# Mutations in a minibinder against a MerR regulator

The starting design is a 71-residue helical minibinder set against a DNA-binding MerR transcriptional regulator from Pseudonocardiaceae. All structures and binding changes here come from computational prediction, not measurement.

Target sequence: MDVREARRRGYQSAGEVAELLGVTPRTVHYYEEQGLVSPRRTDKGTRFYSDFDVRRLEVCVRLAGLGVPIKTIARLAQTRPSSGTGEESSHALVDVFGEIRTTFRQSLAGLRYMLADLEKTERLVRTCWNCPNKPNRLDCPECPCERELDSAFILSLTWDPDRPEPAAGAPDTRDGAG

Starting design: GSEELAEIIEKIREMDKNGEDYDFEDVAWKASEESVRAFLSKLKNHPELFSDISEKTYKQAIGQTEDKLEE

The two are predicted to dock like this:
């Protein structure tokens, strides 16, 4: 097969696949090394990927981006060819699906918590709409948001860090006007 | 430019030393056409510059670079 024949078949080069999937050619070859795709080659050794090869790579990239380990992705690809019967492979695949489902459910729960926390944090921050004080503990010591730092997770990052410990004998300035 | 070409040549040597299967896109992804043509010219007209890489990798470099320019 030469380049013209590969193009006639609609095959794509490693560089085109990498661009399409938002990765590098090195990543595409990593998946080949893991046995997840087997591209065709020209007579001169250039790799070309069929539409189905690109689909397999897209699945790999998508699952990896969602936190699925490479070993689990490889089990998806290797379960059918390593099974003696359809009963064996189908049961084994459902086990792999269960692992992936658990990963996704944990991620969803985390995102749900963070979205709710963000909504709470925004409500708290909006109480400072039009506030004329400088936004620090010294110049805004009665801020109602400060009472919520234990219960508003994202808010904690927006708040003043703890002060460096003052030098010996230095007065505490936390109560001073800004 | 000449720095892009030098980087391409160094990547070939690294891949060959590591026993990696050569691929043009690993070496020269998004390289300018000017650099790709200069690389092919070096491969064909100055083979002594590549005497430290295996014959397999050298032939693959020529063939795959020609494939790229045919596109």
């Amino acid at each position: 097969m030469d380049v013209r024949e590969a193009r006639r078949r609609g095959y794509q080069s490693a560089g085109e696949v990498a661009e399409l999937l938002g990765v590098t050619p090195r990543t595409v070859h990593y998946y080949e090394e893991q046995g997840l795709v087997s591209p065709r080659r020209t007579d001169k050794g250039t790799r070309f990927y069929s539409d189905f090869d690109v689909r397999r790579l897209e699945v790999c990239v998508r699952l990896a981006g969602l936190g699925v380990p490479i070993k689990t992705i490889a089990r998806l690809a290797q379960t059918r060819p390593s099974s003696g019967t359809g009963e064996e492979s189908s049961h084994a695949l459902v086990d792999v699906f269960g692992e992936i489902r658990t990963t996704f459910r944990q991620s969803l729960a985390g995102l749900r918590y963070m979205l709710a926390d963000l909504e709470k944090t925004e409500r708290l921050v909006r109480t400072c709409w039009n506030c004329p004080n400088k936004p620090n503990r010294l110049d805004c010591p009665e801020c109602p948001c400060e009472r919520e730092l234990d219960s508003a997770f994202i808010l904690s990052l927006t708040w003043d860090p703890d002060r460096p410990e003052p030098a010996a004998g230095a007065p505490d300035t936390r109560d001073g006007a800004g | 430019g000449s720095e892009e070409l030098a980087e391409i040549i160094e990547k070939i040597r690294e891949m060959d030393k590591n026993g990696e299967d050569y691929d043009f896109e690993d070496v020269a992804w998004k390289a300018s056409e000017e650099s790709v043509r200069a690389f092919l010219s070096k491969l064909k007209n100055h083979p002594e510059l590549f005497s430290d890489i295996s014959e397999k990798t050298y032939k693959q470099a020529i063939g795959q670079t020609e494939d790229k320019l045919e596109e």

The binder sits on neighbouring patches of the target. Its acidic loop, Glu20 to Asp23, pairs with target Arg26, Arg41 and Arg47, while its Glu25, Asp26 and Trp29 lie around target Pro25 and Arg26. Its fourth helix brings Gln64, Glu66 and Asp67 against target residues between Thr42 and Thr46, and its terminal Glu71 reaches target Arg7. Each candidate is made from the incumbent, the best design so far.

## Glu25→Arg

Glu25, in the binder's second helix, rests against target Ala14, Gly15 and Pro25. For the arginine variant, we'd expect weaker binding than the incumbent's. No reliable pose emerges, but a longer, positive side chain plausibly fits poorly on this arginine-rich surface. Glu25 stays.

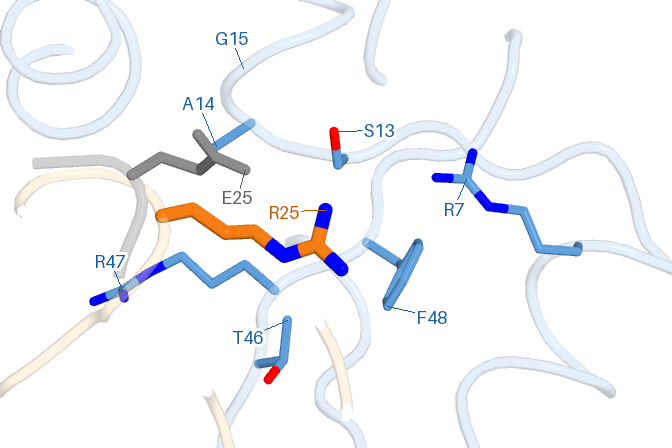
Glu25→Arg near target Ala14, Gly15 and Arg47, with the old side chain gray, the new one orange and target residues blue. The close-ups each come from a single predicted structure, whose polar contacts are dashed; the discussion ignores those that don't recur across predictions.

## Asp26→His/Asp67→Gln

Binder Asp26 hydrogen-bonds to target His29 and the Arg26 backbone. Binder Asp67 hydrogen-bonds to target Thr42 and Thr46 and touches Val3 and Lys44. With both mutations, binding is expected to decrease sharply. The candidate cannot be placed with confidence, and the two effects cannot be separated. The incumbent stands.

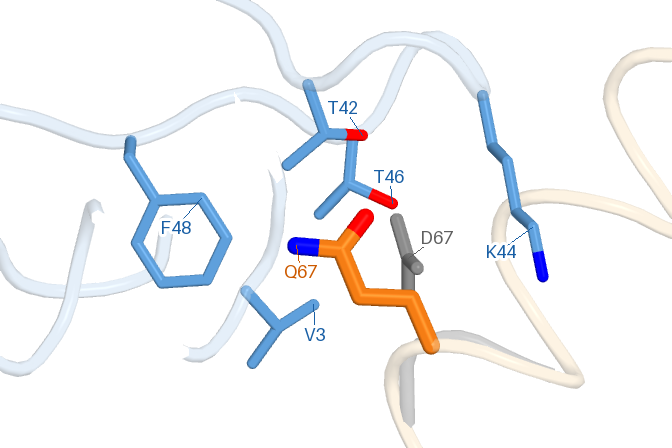
Asp67→Gln, overlaid on the earlier design's pose, beside target Val3, Thr42, Lys44 and Thr46.

## Gln60→Glu

Gln60, in the binder's fourth helix, only grazes target Lys44. With glutamate here, predicted affinity improves, and the candidate becomes the incumbent.

Glu60 makes only marginal contact with target Arg41 and Lys44, so longer-range attraction to their positive charges may be responsible. Elsewhere, binder Asp21 gains a backbone hydrogen bond with target His29, while binder Asp23 loses its salt bridge to target Arg47.

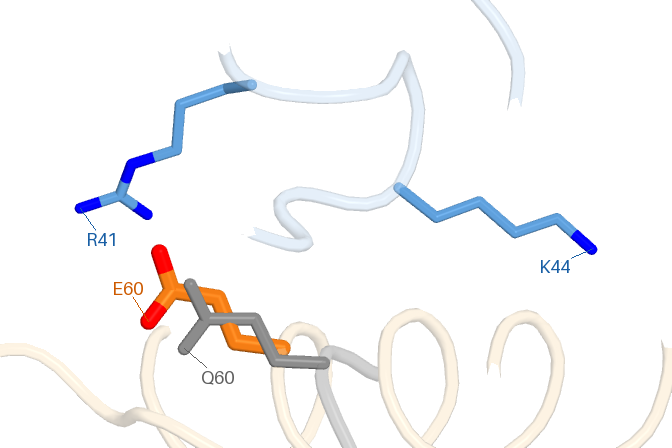
Gln60→Glu with target Arg41 and Lys44.

## Asp26→Glu

Binder Asp26 now lies against target Arg26, forms a salt bridge with it and hydrogen-bonds to target His29. The prediction for glutamate: essentially no change in binding. Glu26 keeps the same interactions, suggesting that the site has room for an extra methylene group. The incumbent retains aspartate.

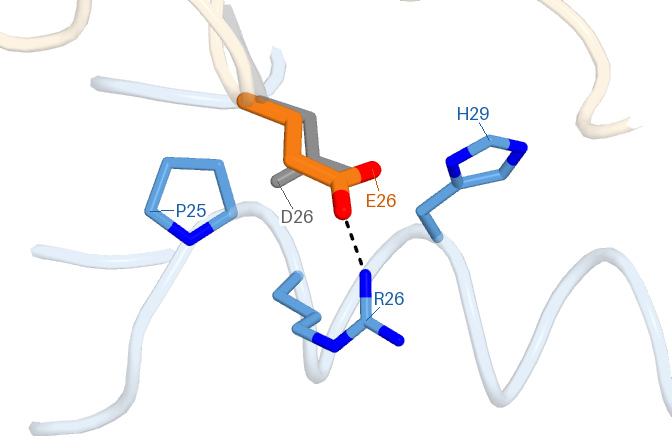
Asp26→Glu with target Pro25, Arg26 and His29.

## Asp26→Glu/Asp67→Gln

This candidate repeats the glutamate beside target Arg26 and also replaces binder Asp67, the partner of target Thr42 and Thr46. According to the prediction, the pair makes the binder much worse at holding the target, and it is dropped.

No dependable pose is available. Because Asp26→Glu alone is neutral, suspicion falls on Asp67→Gln, whose longer, uncharged amide may not reproduce the carboxylate's hydrogen bonds to the threonines.

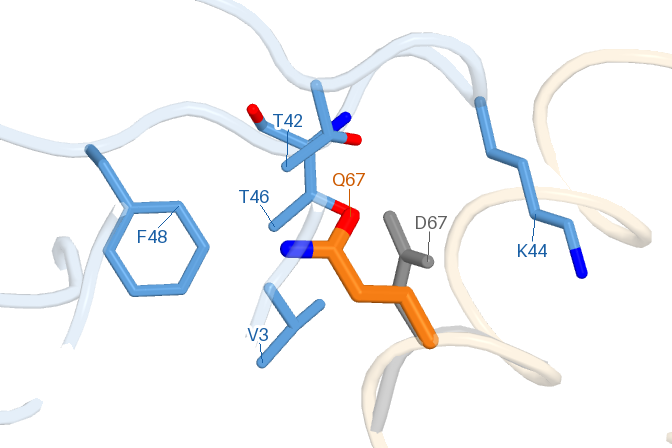
Asp67→Gln, superimposed on the earlier design's pose, near target Thr42, Lys44, Thr46 and Phe48.

## Ile12→Leu

Ile12, in the binder's first helix, has no persistent contact with the target. The computed binding outlook for leucine is strongly positive, and the mutation joins Glu60 in the incumbent.

Leu12 also makes no lasting target contact. Binder Asp21 gains a backbone hydrogen bond with target Arg47, and binder Trp29 trades target Thr24 for Gly15. Altered packing within the binder could be involved, but the contacts do not explain so large a gain.

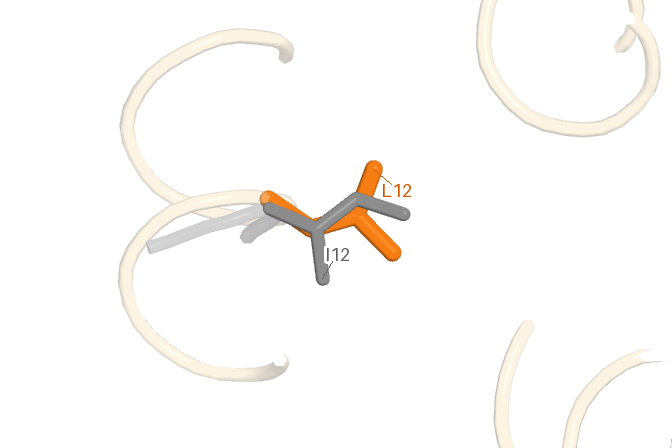
Ile12→Leu, with no target residue close enough to draw.

## Gln64→Tyr/Asp67→Phe

Binder Gln64 hydrogen-bonds to the backbone of target Gly45, beside the threonines held by binder Asp67. With aromatic residues at both positions, we'd expect weaker binding than the incumbent's, so neither is kept.

The binder shifts. Its Tyr64 reaches target Ser13 and Gly15, and its Phe67 spreads across a patch including target Val3, Ala6, Tyr11 and Phe48. Meanwhile, the acidic loop loses salt bridges to target Arg26 and Arg41. The new packing apparently fails to repay the polar interactions given up.

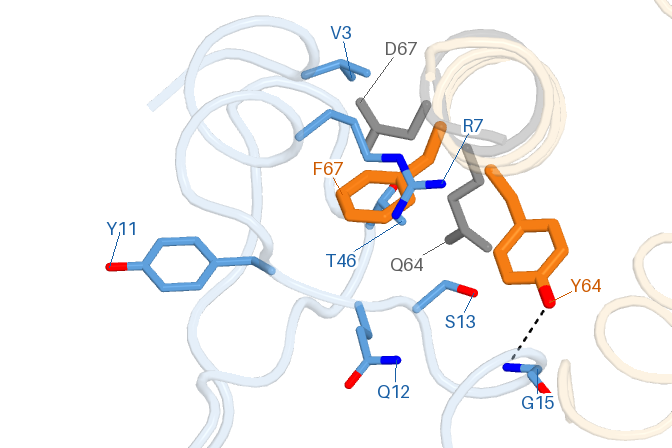
Gln64→Tyr/Asp67→Phe, with the old binder overlaid on the new pose, near target Val3, Arg7, Tyr11, Ser13 and Thr46.

## Asp26→Val/Glu71→Asp

Binder Asp26 forms a salt bridge with target Arg26, while binder Glu71 pairs with target Arg7 and touches Val3. Once both are mutated, binding is expected to increase, and both mutations are carried forward.

Val26 gives up the salt bridge and nestles against target Pro25, Arg26 and His29, whereas Asp71 preserves its predecessor's contacts. Valine may suit the proline ring and the nonpolar stem of arginine, although neither mutation is tested alone.

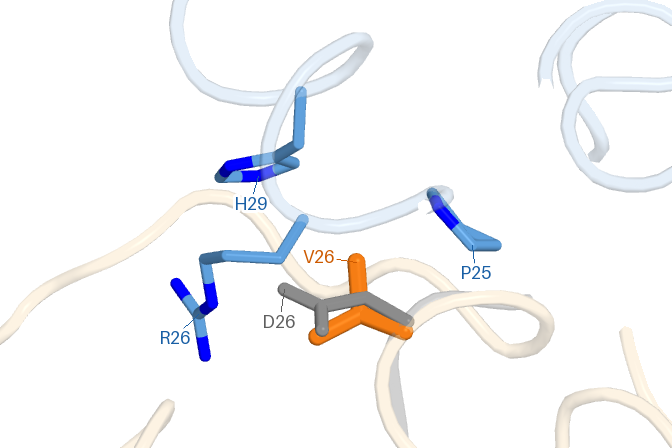
Asp26→Val with target Pro25, Arg26 and His29.

## Glu70→Trp

Glu70, at the end of the binder's fourth helix, forms a salt bridge with target Arg4. With tryptophan, predicted affinity worsens greatly, and the incumbent stands.

Trp70 leans on target Arg4, but the binder moves, losing the salt bridge from its Glu20 to target Arg26 and contacts with target His29. Accommodating the bulky ring probably disturbs the wider interface.

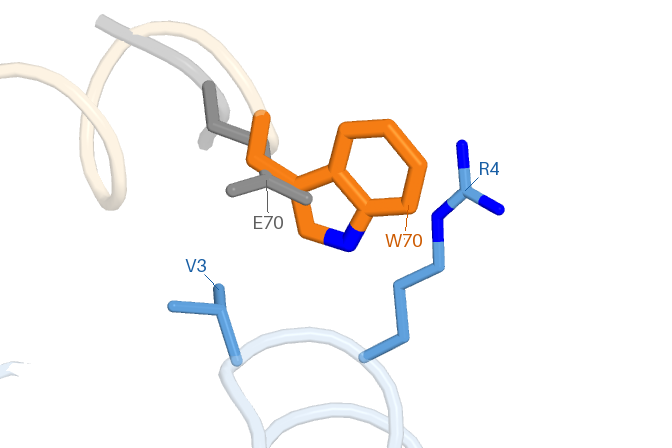
Glu70→Trp with target Val3 and Arg4.

## Asp21→Glu

Binder Asp21 pairs with target Arg41 and Arg47, makes backbone hydrogen bonds with His29 and Arg47, and lies near the target's like-charged Glu32. The prediction for glutamate: about the same binding.

Of these interactions, Glu21 keeps only the Arg41 salt bridge. Relief from Glu32 repulsion may offset the losses. Asp21 stays.

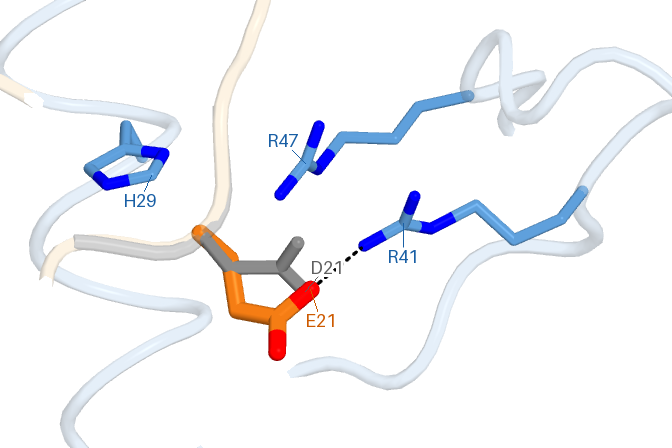
Asp21→Glu with target His29, Arg41 and Arg47.

## Glu70→Lys

This mutation reverses the charge of binder Glu70, the partner of target Arg4. According to the prediction, it leaves the binder no better or worse at holding the target, and it is not adopted.

Lys70 has no sustained target contact. The salt bridge therefore seems dispensable, which supports bulk as the problem with tryptophan.

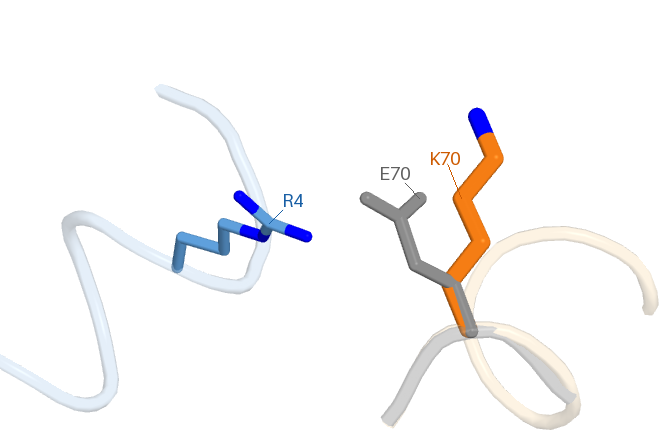
Glu70→Lys with target Arg4.

## Glu20→Gln

Binder Glu20 pairs with target Arg26 and touches His29, but also sits near the target's negative Glu33. The computed binding outlook for glutamine is likely neutral.

Gln20 hydrogen-bonds to Glu33 instead, so a lost attraction may be balanced by turning a repulsion into a favorable contact. The incumbent is unchanged.

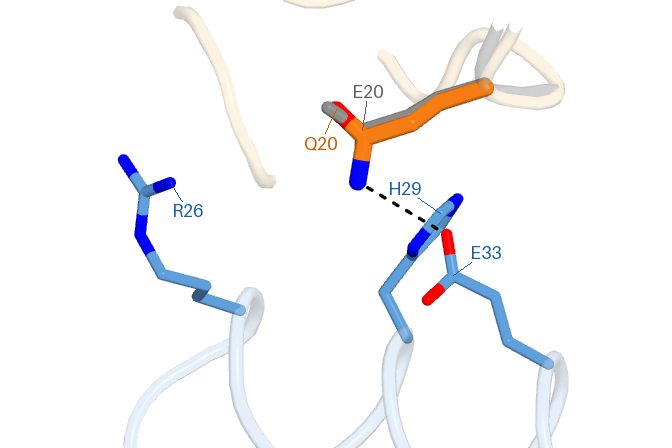
Glu20→Gln with target Arg26, His29 and Glu33.

## Glu20→Arg/Asp67→Ala

Here binder Glu20, between target Arg26 and Glu33, becomes positive, and binder Asp67 loses the carboxylate that engages target Thr42 and Thr46. We'd expect far weaker binding than the incumbent's, and the pair is discarded.

Binder Arg20 pairs with target Glu33 but sits near the like charge of Arg26. Binder Ala67 merely brushes target Val3 and Thr46. Losing the threonine hydrogen bonds is a plausible cause, consistent with the other Asp67 replacements, though Arg20 may contribute.

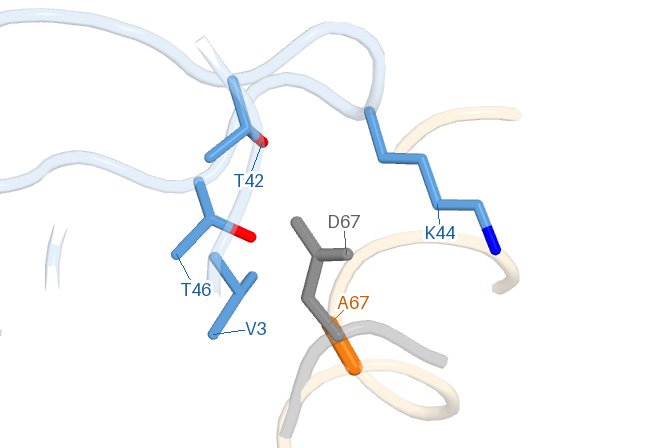
Asp67→Ala with target Val3, Thr42, Lys44 and Thr46.

## Asp23→Glu/Glu66→Ala

In the incumbent, binder Asp23 touches target His29 and again pairs with Arg47, while binder Glu66 pairs with target Lys44. With both mutated, binding is expected to fall steeply, so neither mutation is kept.

The bound arrangement is too uncertain to interpret. A longer acid could crowd the loop, and alanine cannot form a salt bridge, but their separate effects are unknown.

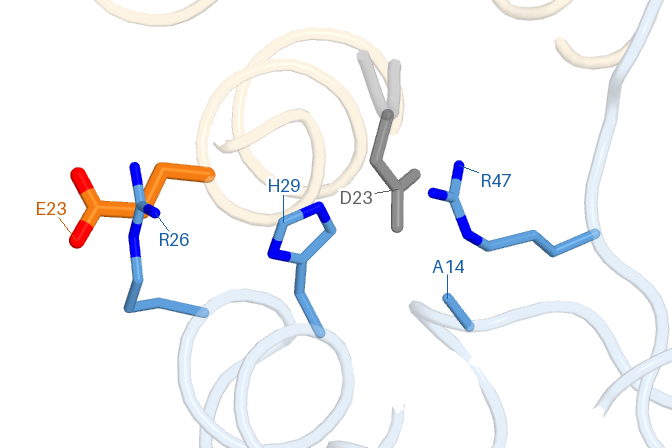
Asp23→Glu, overlaid on the earlier design's pose, near target Ala14, Arg26, His29 and Arg47.

## Glu20→Tyr/Lys30→Arg

Binder loop residues Glu20 and Lys30 form salt bridges with target Arg26 and Glu19, respectively. With tyrosine and arginine in their places, predicted affinity is maintained.

Tyr20 lies against target His29 and Glu33, and Arg30 preserves the bridge to Glu19. Aromatic packing may compensate for the lost charge pair. The incumbent remains.

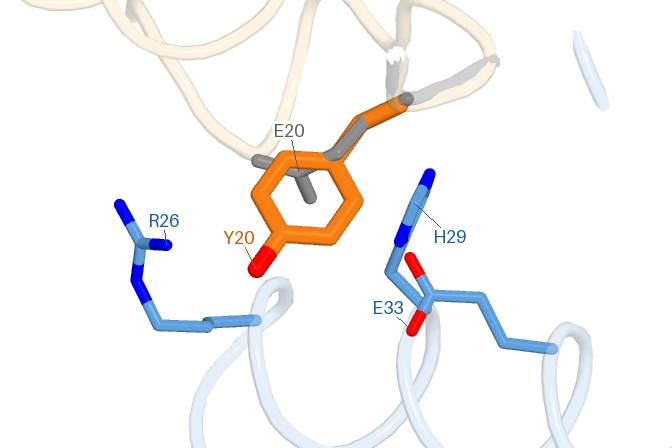
Glu20→Tyr with target Arg26, His29 and Glu33.

## The final design and what the target favors

The best design carries Ile12→Leu/Asp26→Val/Gln60→Glu/Glu71→Asp. Its interface is modelled with confidence, and its predicted binding is far stronger than the starting design's.

Final design: GSEELAEIIEKLREMDKNGEDYDFEVVAWKASEESVRAFLSKLKNHPELFSDISEKTYKEAIGQTEDKLED

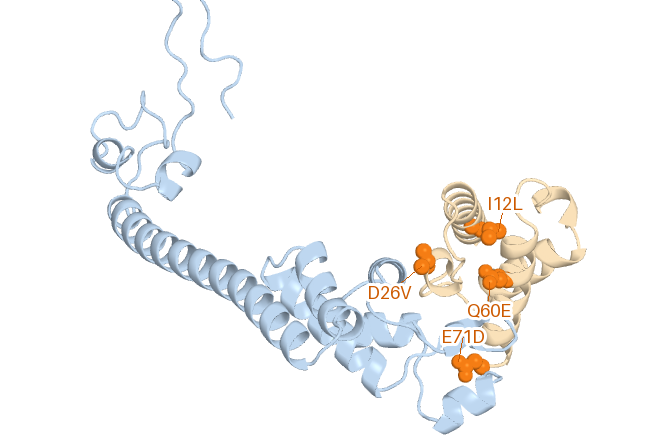
The final complex, with the target pale blue, the binder pale orange and side chains that differ from the start as orange spheres.

The predictions favor an acidic binder face against this target's arginines and Lys44. In the binder's loop, Asp21 and Asp23 engage target Arg47, with Asp21 also reaching Arg41. Along its fourth helix and tail, Glu60 adds negative charge, Glu66 and Asp71 form salt bridges, and Asp67 holds target Thr42 and Thr46. Every candidate replacing Asp67 is predicted to bind worse, although each carries a second mutation.

Around target Pro25, the favored design packs Glu25, a small nonpolar Val26 and an aromatic Trp29, with valine's benefit seen only alongside Asp71. Leucine is preferred at binder position 12, away from the interface. Binder position 20 tolerates neutral side chains, position 21 a longer acid and position 70 a lysine.

The predictions disfavor arginine at binder position 25, tryptophan at 70, paired aromatics at 64 and 67, and Asp23→Glu combined with Glu66→Ala. Preserving the polar contacts of both loop and helix appears to matter more than adding bulky packing that shifts the binder.